# Recognizing a strand and helix of SecB

A phenylalanine projects from a helix of the protein-export protein SecB, from Gammaproteobacteria, near a strand that offers backbone hydrogen bonds to a partner. This case follows edits to a 63-residue minibinder at that site. All structures and binding outcomes here are computational predictions, and none comes from an assay.

Target sequence: MEDKPNQAGTASQEQFGIQNIYLKDSSFETPHSPQIFREQWKPQLEVEIANEANQLEENLYEVVLKVTATVKVGEKTAFLVEVHQAGIFAIMGFTPEKLTYALHSFFPNILFPFARETVSNLVTKGGFQPLLLAPVNFDVLYAQRVNQLKQQQNKATVN

Starting binder: RREKMVIRIAYVFDGNKPVPVYIHVTFYDEDGNKDIFYYQIFPIDSPDAEKIREEFKKKYLNQ

The two are predicted to dock like this:
């Protein structure tokens, strides 16, 4: 009777599903058109990319990738585009550590091609050359963070 | 209260092709504290690139 029962729950394999991918919000502004088209085209581009994850219920997350691209010619903003690309993901069987890793890397990687296409489409509709953002490897960037944290932990345990 | 990673990239254009000149990645912990953990300078010999790098550093690294 004191023998351990089979209280070990069946560990689910790591798995995920995509329930939706959608454009949650976008904006596009050309504050100096039409005069900007008369300027010598010598642009400078700045891109900001951020992600958020919102838990909707157990094993269900909305991940939002926010991409902002600003192009200037001299001191004038030629255009400003912002895209909030979202997806709803069912995520099961991940440890908390692996889940956090995936939310900063794997799921943003799934969303980025959609956001990139939307940015390019909006920019073209503004009368400018298509803006094709370079790929971003979120895995590589977040892996460096994980290694940094492990190095900090290792220093704390060394006498 | 999730950790947040923000990537910022500055570019110049070579014709119609955007070419990166600076990347800066900021990580915010669960308490909202800023921690800059990665940046890279892409070596392009251009006065425009150096100006943009300095403006970008001033905007995001200056106190």
């Amino acid at each position: 009777m004191e023998d351990k029962p089979n209280q070990a729950g069946t560990a689910s394999q790591e798995q995920f599903g995509i329930q939706n991918i959608y454009l949650k919000d976008s904006s596009f502004e050309t504050p100096h058109s039409p005069q900007i088209f008369r300027e010598q085209w010598k642009p400078q581009l700045e891109v900001e990319i951020a992600n958020e994850a919102n838990q909707l219920e157990e094993n269900l997350y909305e991940v939002v990738l926010k991409v902002t691209a600003t192009v200037k010619v001299g001191e004038k903003t030629a255009f400003l585009v912002e895209v909030h690309q979202a997806g709803i993901f069912a995520i099961m069987g991940f440890t908390p550590e692996k889940l956090t890793y995936a939310l900063h890397s794997f799921f943003p990687n799934i969303l980025f091609p959609f956001a990139r296409e939307t940015v390019s489409n909006l920019v073209t509709k503004g009368g400018f050359q298509p803006l094709l953002l370079a790929p971003v490897n979120f895995d590589v960037l977040y892996a460096q963070r994980v290694n940094q944290l492990k190095q900090q932990q290792n220093k704390a345990t060394v006498n | 209260r999730r950790e947040k990673m923000v990537i910022r990239i500055a570019y110049v254009f070579d014709g119609n092709k955007p070419v990166p000149v600076y990347i800066h990645v900021t990580f915010y912990d669960e308490d909202g504290n800023k921690d800059i953990f990665y940046y890279q300078i892409f070596p392009i010999d251009s006065p425009d690139a150096e100006k943009i790098r300095e403006e970008f550093k001033k905007k995001y690294l200056n106190q």

The binder's first strand pairs with target Leu45, Val47 and Ile49 through its Tyr11, Ile9 and Ile7. Binder Ile7 also rests against that phenylalanine, Phe138, while the second and third strands meet the target helix around Leu141 and Arg145.

Each step modifies the best design so far and is compared with it. Edited residues always belong to the binder, and the partners they contact belong to SecB.

## Step 1: E3S, F13M, I41V

These edits together score level with the starting design, which is retained. Ser3 loses the backbone hydrogen bond to His104. Met13 keeps Pro43 but releases Leu45, which binder Pro18 now covers, perhaps in compensation. Position 41 has no lasting target contact either way.

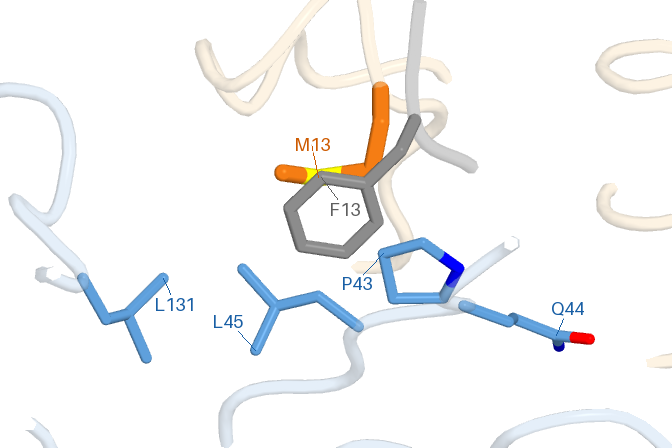
F13M near target Pro43 and Leu45, with the old side chain gray, the new one orange and target residues blue. Only one of the repeated predictions is pictured each time, with dashes for its possible hydrogen bonds; a bond that most other predictions lack is treated as absent in the text.

## Step 2: I7V, F13A, N16Q

The combination is computed to be unfavorable. Val7 preserves strand pairing but no longer reaches Phe138, Ala13 gives up Leu45, and Gln16 leaves Gln129. Binder Met5 and Pro18 pick up Phe138 and Leu45, but the smaller side chains probably leave the interface less well filled.

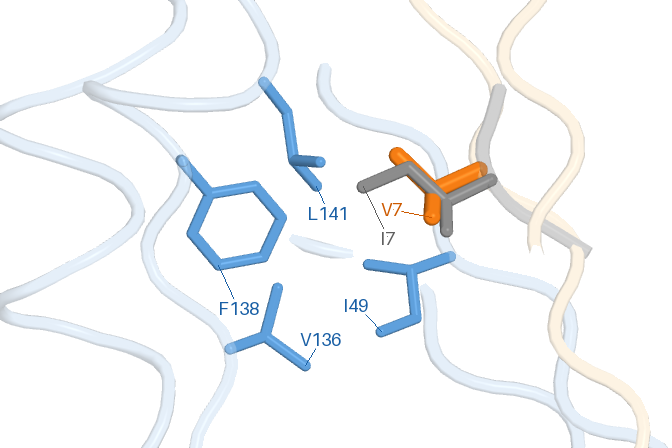
I7V among target Ile49, Phe138 and Leu141.

## Step 3: K4H, A10V, F13H

This variant scores about even with the start and is not adopted. His4 forfeits a salt bridge to Glu52, Val10 only grazes the target strand, and His13 holds Pro43 without Leu45. The lost contacts appear dispensable in this combination.

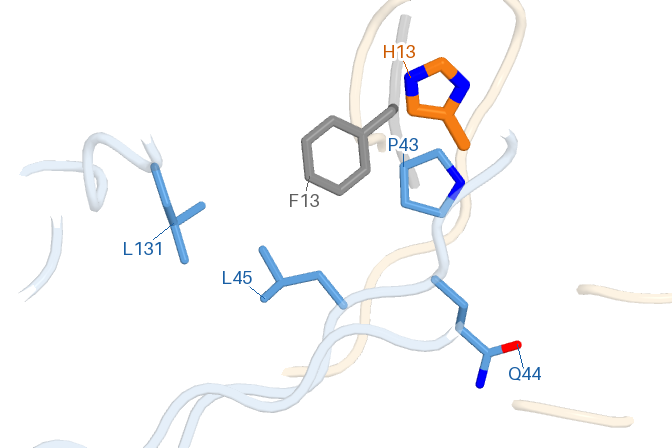
F13H beside target Pro43, Leu45 and Leu131.

## Step 4: F13Y, Y38R, I52L

The result scores far below the start, and no reliable complex is predicted. The original residues lay against Pro43 and Leu45 (Phe13), Leu141 and Gln144 (Tyr38), and Gln44 (Ile52). A hydroxyl in a nonpolar patch or an arginine near target Arg145 could be responsible.

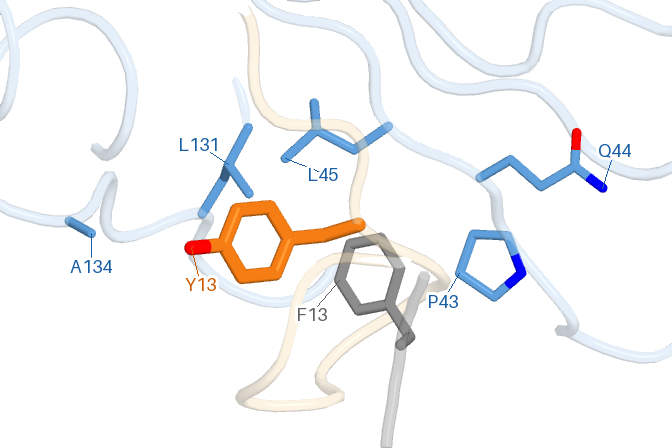
F13Y laid onto the earlier pose, near target Pro43, Leu45 and Leu131.

## Step 5: E3A, Y11W, Y38S

This set is computed to be strongly unfavorable, leaving the binder's placement uncertain. Tryptophan may crowd Leu45 and Val47, where Tyr11 sat, while serine removes the ring that covered Leu141. Ala3 alters the loop bonded to His104, and the three effects cannot be separated.

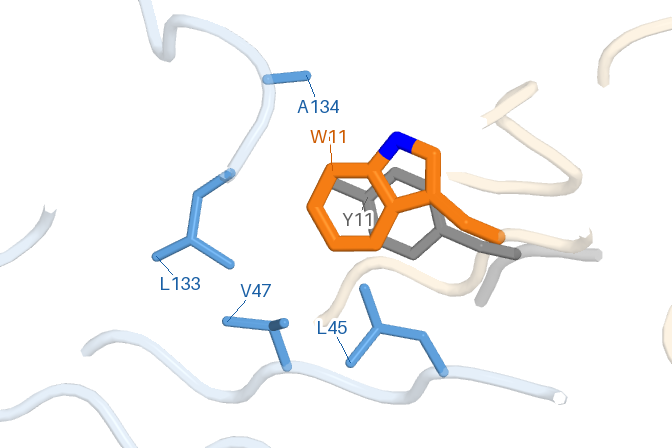
Y11W beside target Leu45 and Val47.

## Step 6: I9T, D35P, I52F

These edits score far below the start, without a dependable pose. Threonine adds polarity where Ile9 pairs with Val47, and phenylalanine adds bulk at the helix contact with Gln44. Proline removes the salt bridge to Arg145 and may distort the binder's third strand.

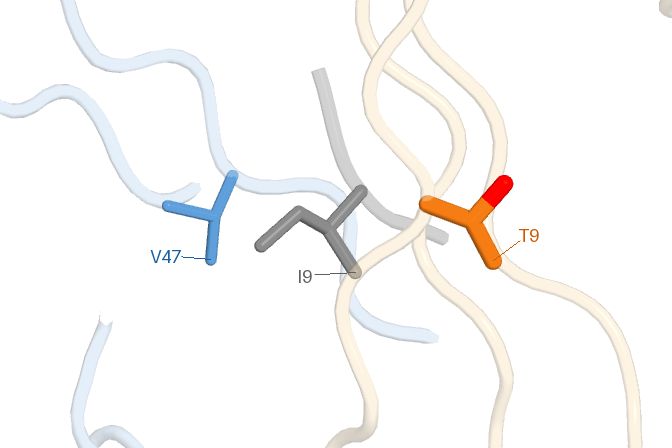
I9T laid onto the earlier pose, next to target Val47.

## Step 7: K4E, I7Q, P18H

The change is computed to be highly unfavorable, and no arrangement is predicted with confidence. Glu4 reverses the charge that paired with Glu52, Gln7 brings an amide to nonpolar Phe138 and Leu141, and His18 enlarges a residue skimming Leu45. Any of these could contribute.

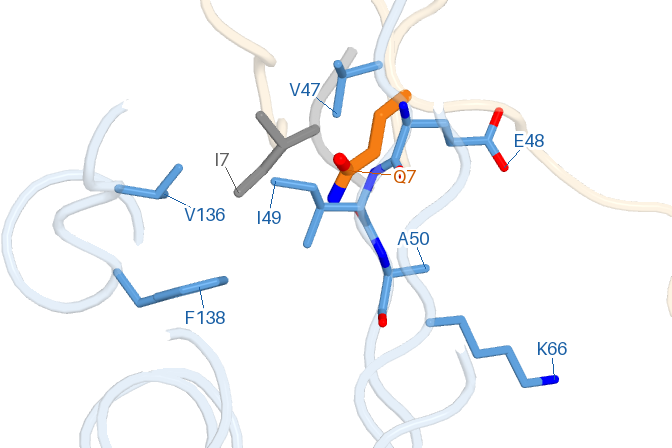
I7Q laid onto the earlier pose, near target Ile49, Val136 and Phe138.

## Step 8: Y11S

This single edit scores above the start and gives the new best design so far. Ser11 keeps the backbone hydrogen bond and side-chain contact with Leu45 but gives up Val47, while binder Pro18 settles against Leu45. The tyrosine may have been too bulky for the strands to pair comfortably, which would also fit the tryptophan variant in step 5.

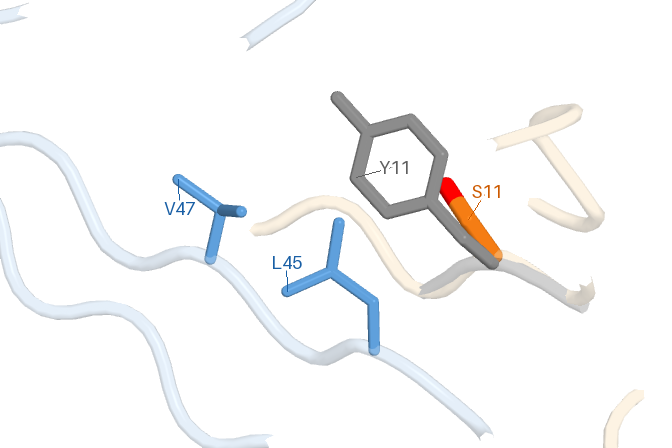
Y11S opposite target Leu45 and Val47.

## Step 9: Y38A

The edit is computed to be roughly neutral, so Tyr38 stays. Alanine abandons Leu141 and only brushes Gln144 and Gln148, while binder Met5 gains contact with Tyr142. The ring on the third strand seems to contribute little overall.

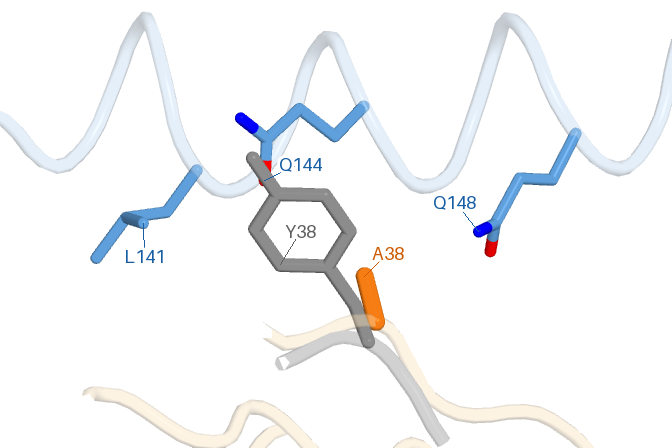
Y38A facing target Leu141, Gln144 and Gln148.

## Step 10: A10K, V12P, Y39D

The trio scores far below the best design so far and yields no trustworthy complex. Ala10 had only slight contact with Leu45 and Glu46, and the other two had no persistent partner. The damage may be internal: proline removes a backbone hydrogen-bond donor from the pairing strand, and aspartate is a poor strand former.

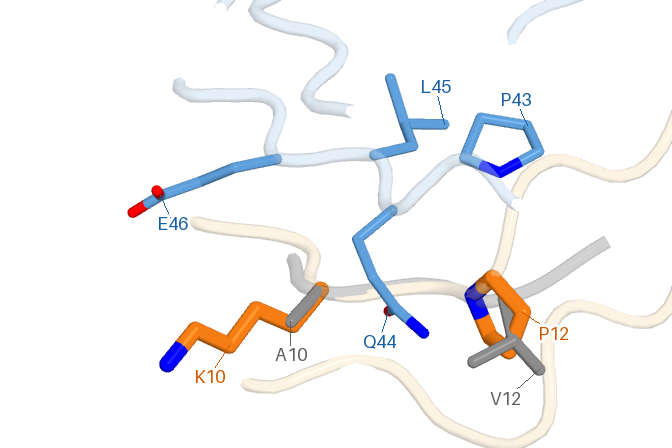
A10K and V12P along target Gln44, Leu45 and Glu46.

## Step 11: I9L, D35N, I52A

This group is computed to be unfavorable. Leu9 keeps its backbone bond to Val47 and adds side-chain contact there. However, neutral Asn35 loses the salt bridge to Arg145, and Ala52 falls short of Gln44. These losses plausibly outweigh the gain, although leucine itself may also cost something.

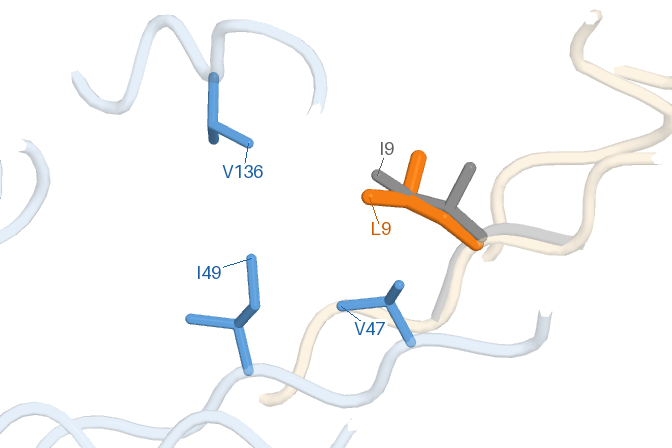
I9L near target Val47, Ile49 and Val136.

## Step 12: Y38D

Aspartate scores below the tyrosine it replaces. Contact with Leu141 and Gln144 disappears, though binder Tyr39 takes up Gln144 and Pro20 reaches Ala134. Since alanine was tolerated, the likelier cause is a charge beside nonpolar Leu141, or weaker strand formation, rather than the missing ring.

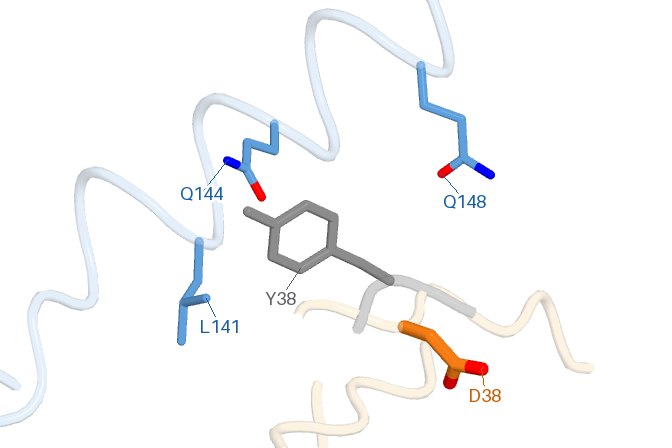
Y38D facing target Leu141, Gln144 and Gln148.

## Step 13: F13L

The substitution is computed to be unfavorable. Leu13 retains Pro43 and Leu45 and reaches Val71, but loses Gln44 and Leu131. Binder Asn16 gains a hydrogen bond to the Pro130 backbone. A flat ring may span this patch better, though the level results with methionine and histidine, amid other edits, leave the explanation incomplete.

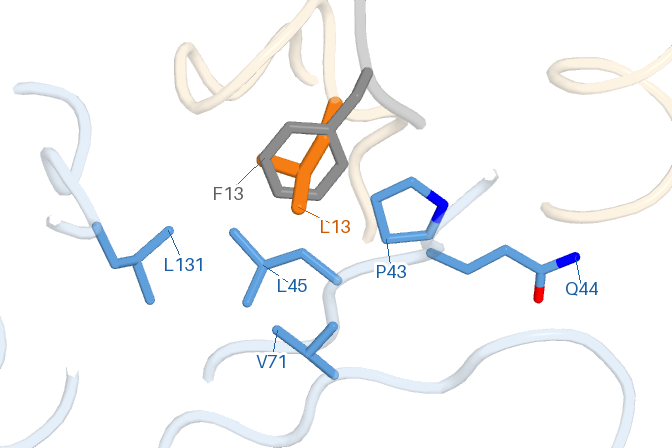
F13L among target Pro43, Leu45, Val71 and Leu131.

## Step 14: E3P, A10K, V12L

Together these score far above the best design so far, and all three are carried forward. Lys10 lies along Gln44 and Glu46 and forms a salt bridge with the latter. Leu12 reaches Gln44, where valine had no stable contact. Pro3 keeps the backbone bond to His104 and may stiffen the loop, while giving up a salt bridge to Arg145. No edit can claim the gain alone, but lysine's presence here suggests that step 10 suffered from its other edits.

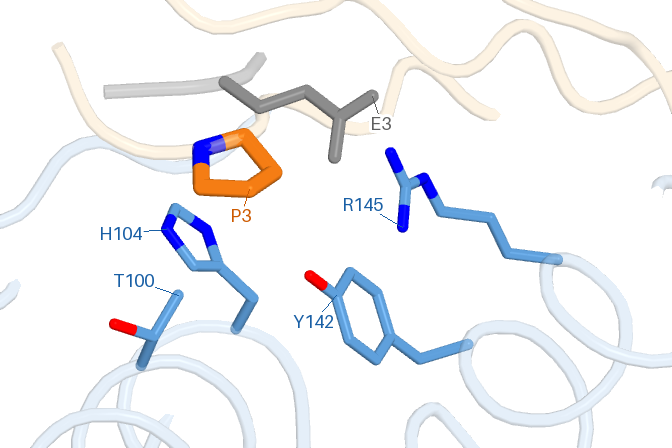
E3P near target Thr100, His104, Tyr142 and Arg145.

## Step 15: K10L

Leucine scores far below lysine. The Glu46 salt bridge vanishes and the binder shifts, its Phe13 leaving Gln44 and Leu131 and its Phe27 leaving Tyr142. Lysine's long chain and positive tip appear to suit this polar face. Earlier designs managed with alanine or valine, so leucine may also fit poorly in its own right.

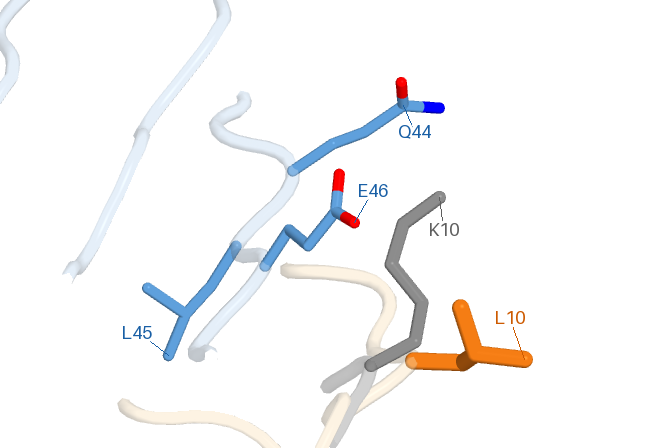
K10L opposite target Gln44, Leu45 and Glu46.

## Step 16: I9R

This edit is computed to be strongly unfavorable, with no credible docking. Ile9 pairs with Val47 in the middle of the strand. Arginine probably forces a long, charged group into nonpolar surroundings, showing that a residue noted for its backbone bond can still need a particular side chain.

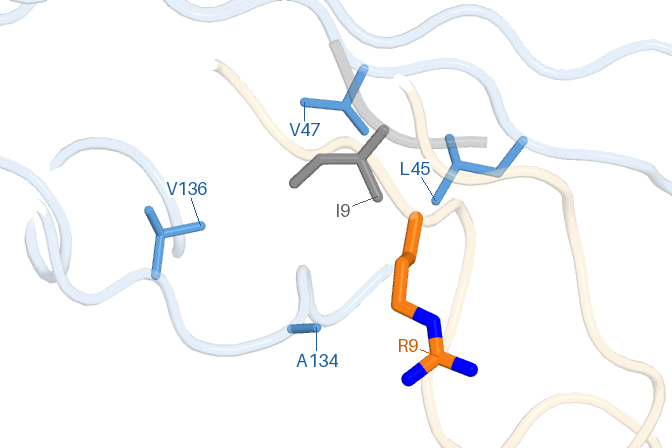
I9R laid onto the earlier pose, near target Leu45, Val47 and Val136.

## Step 17: M5Y, I7P, P18H

The variant scores far below the best design so far and has no well-defined pose. Proline cannot donate a backbone hydrogen bond where Ile7 pairs with Ile49, making it the leading suspect. Tyr5 and His18 also put aromatic rings where Met5 met Leu141 and Tyr142, and Pro18 met Leu45 and Leu132.

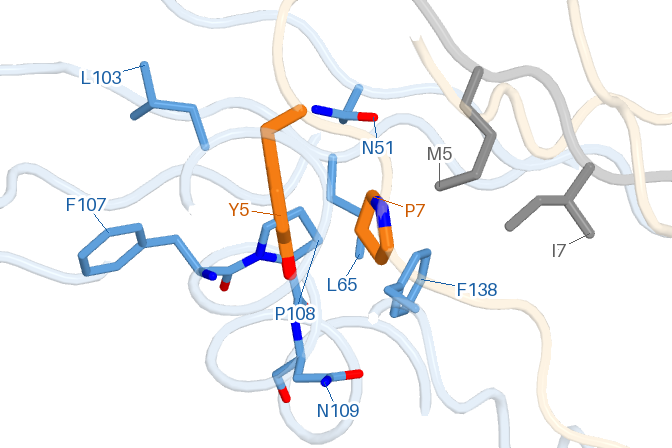
M5Y and I7P laid onto the earlier pose, near target Asn51, Leu103 and Phe138.

## Step 18: R8N, I9E, Y38R

These edits are computed to be very unfavorable, and the predicted complex is unreliable. Asn8 cannot form arginine's salt bridge to Glu48, while Glu9 and Arg38 place charges near Val47 and Leu141. The outcome agrees with the other charged variants at positions 9 and 38, without isolating a cause.

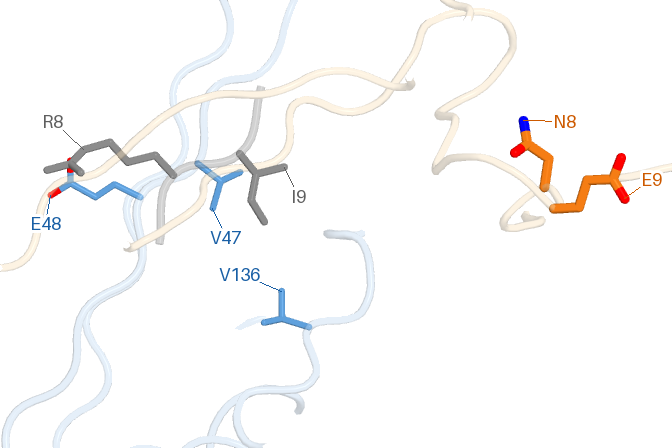
R8N and I9E laid onto the earlier pose, near target Val47, Glu48 and Val136.

## What SecB asks of a binder

The best design overall comes from step 14 and carries E3P, A10K, Y11S and V12L. It scores far above the start, with a confidently predicted interface.

Final binder: RRPKMVIRIKSLFDGNKPVPVYIHVTFYDEDGNKDIFYYQIFPIDSPDAEKIREEFKKKYLNQ

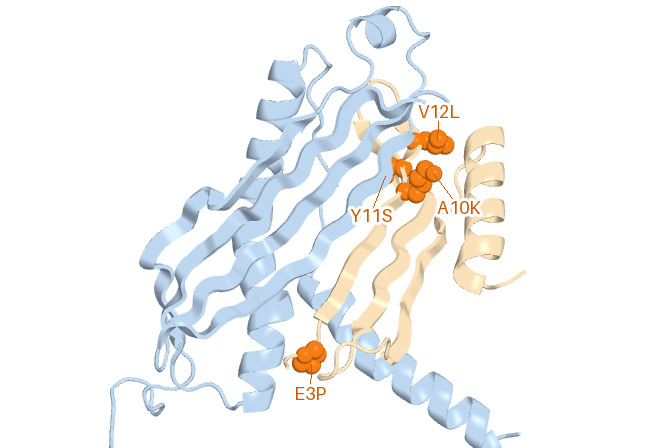
The final complex, with SecB pale blue, the binder pale orange and side chains that differ from the start as orange spheres.

The predictions favor an unbroken strand, with binder positions 7, 9 and 11 bonded to target Ile49, Val47 and Leu45. They favor nonpolar side chains at 7 and 9 and a small serine at 11. On the strand's other face, binder Arg8 and Lys10 complement target Glu48 and Glu46, with the lysine supported by a single-edit comparison.

At one end, binder Leu12 meets target Gln44 and Phe13 spans Pro43, Leu45 and Leu131. At the other, binder Pro3 bonds to target His104, Met5 and Phe27 cover Tyr142, and Asp35 pairs with Arg145. Position 38 accepts tyrosine or alanine.

The predictions argue against arginine at 9, leucine at 10 or 13, and aspartate at 38. Combined edits also caution, less conclusively, against proline in the pairing strand, a smaller or polar residue at 7, and added bulk at 11.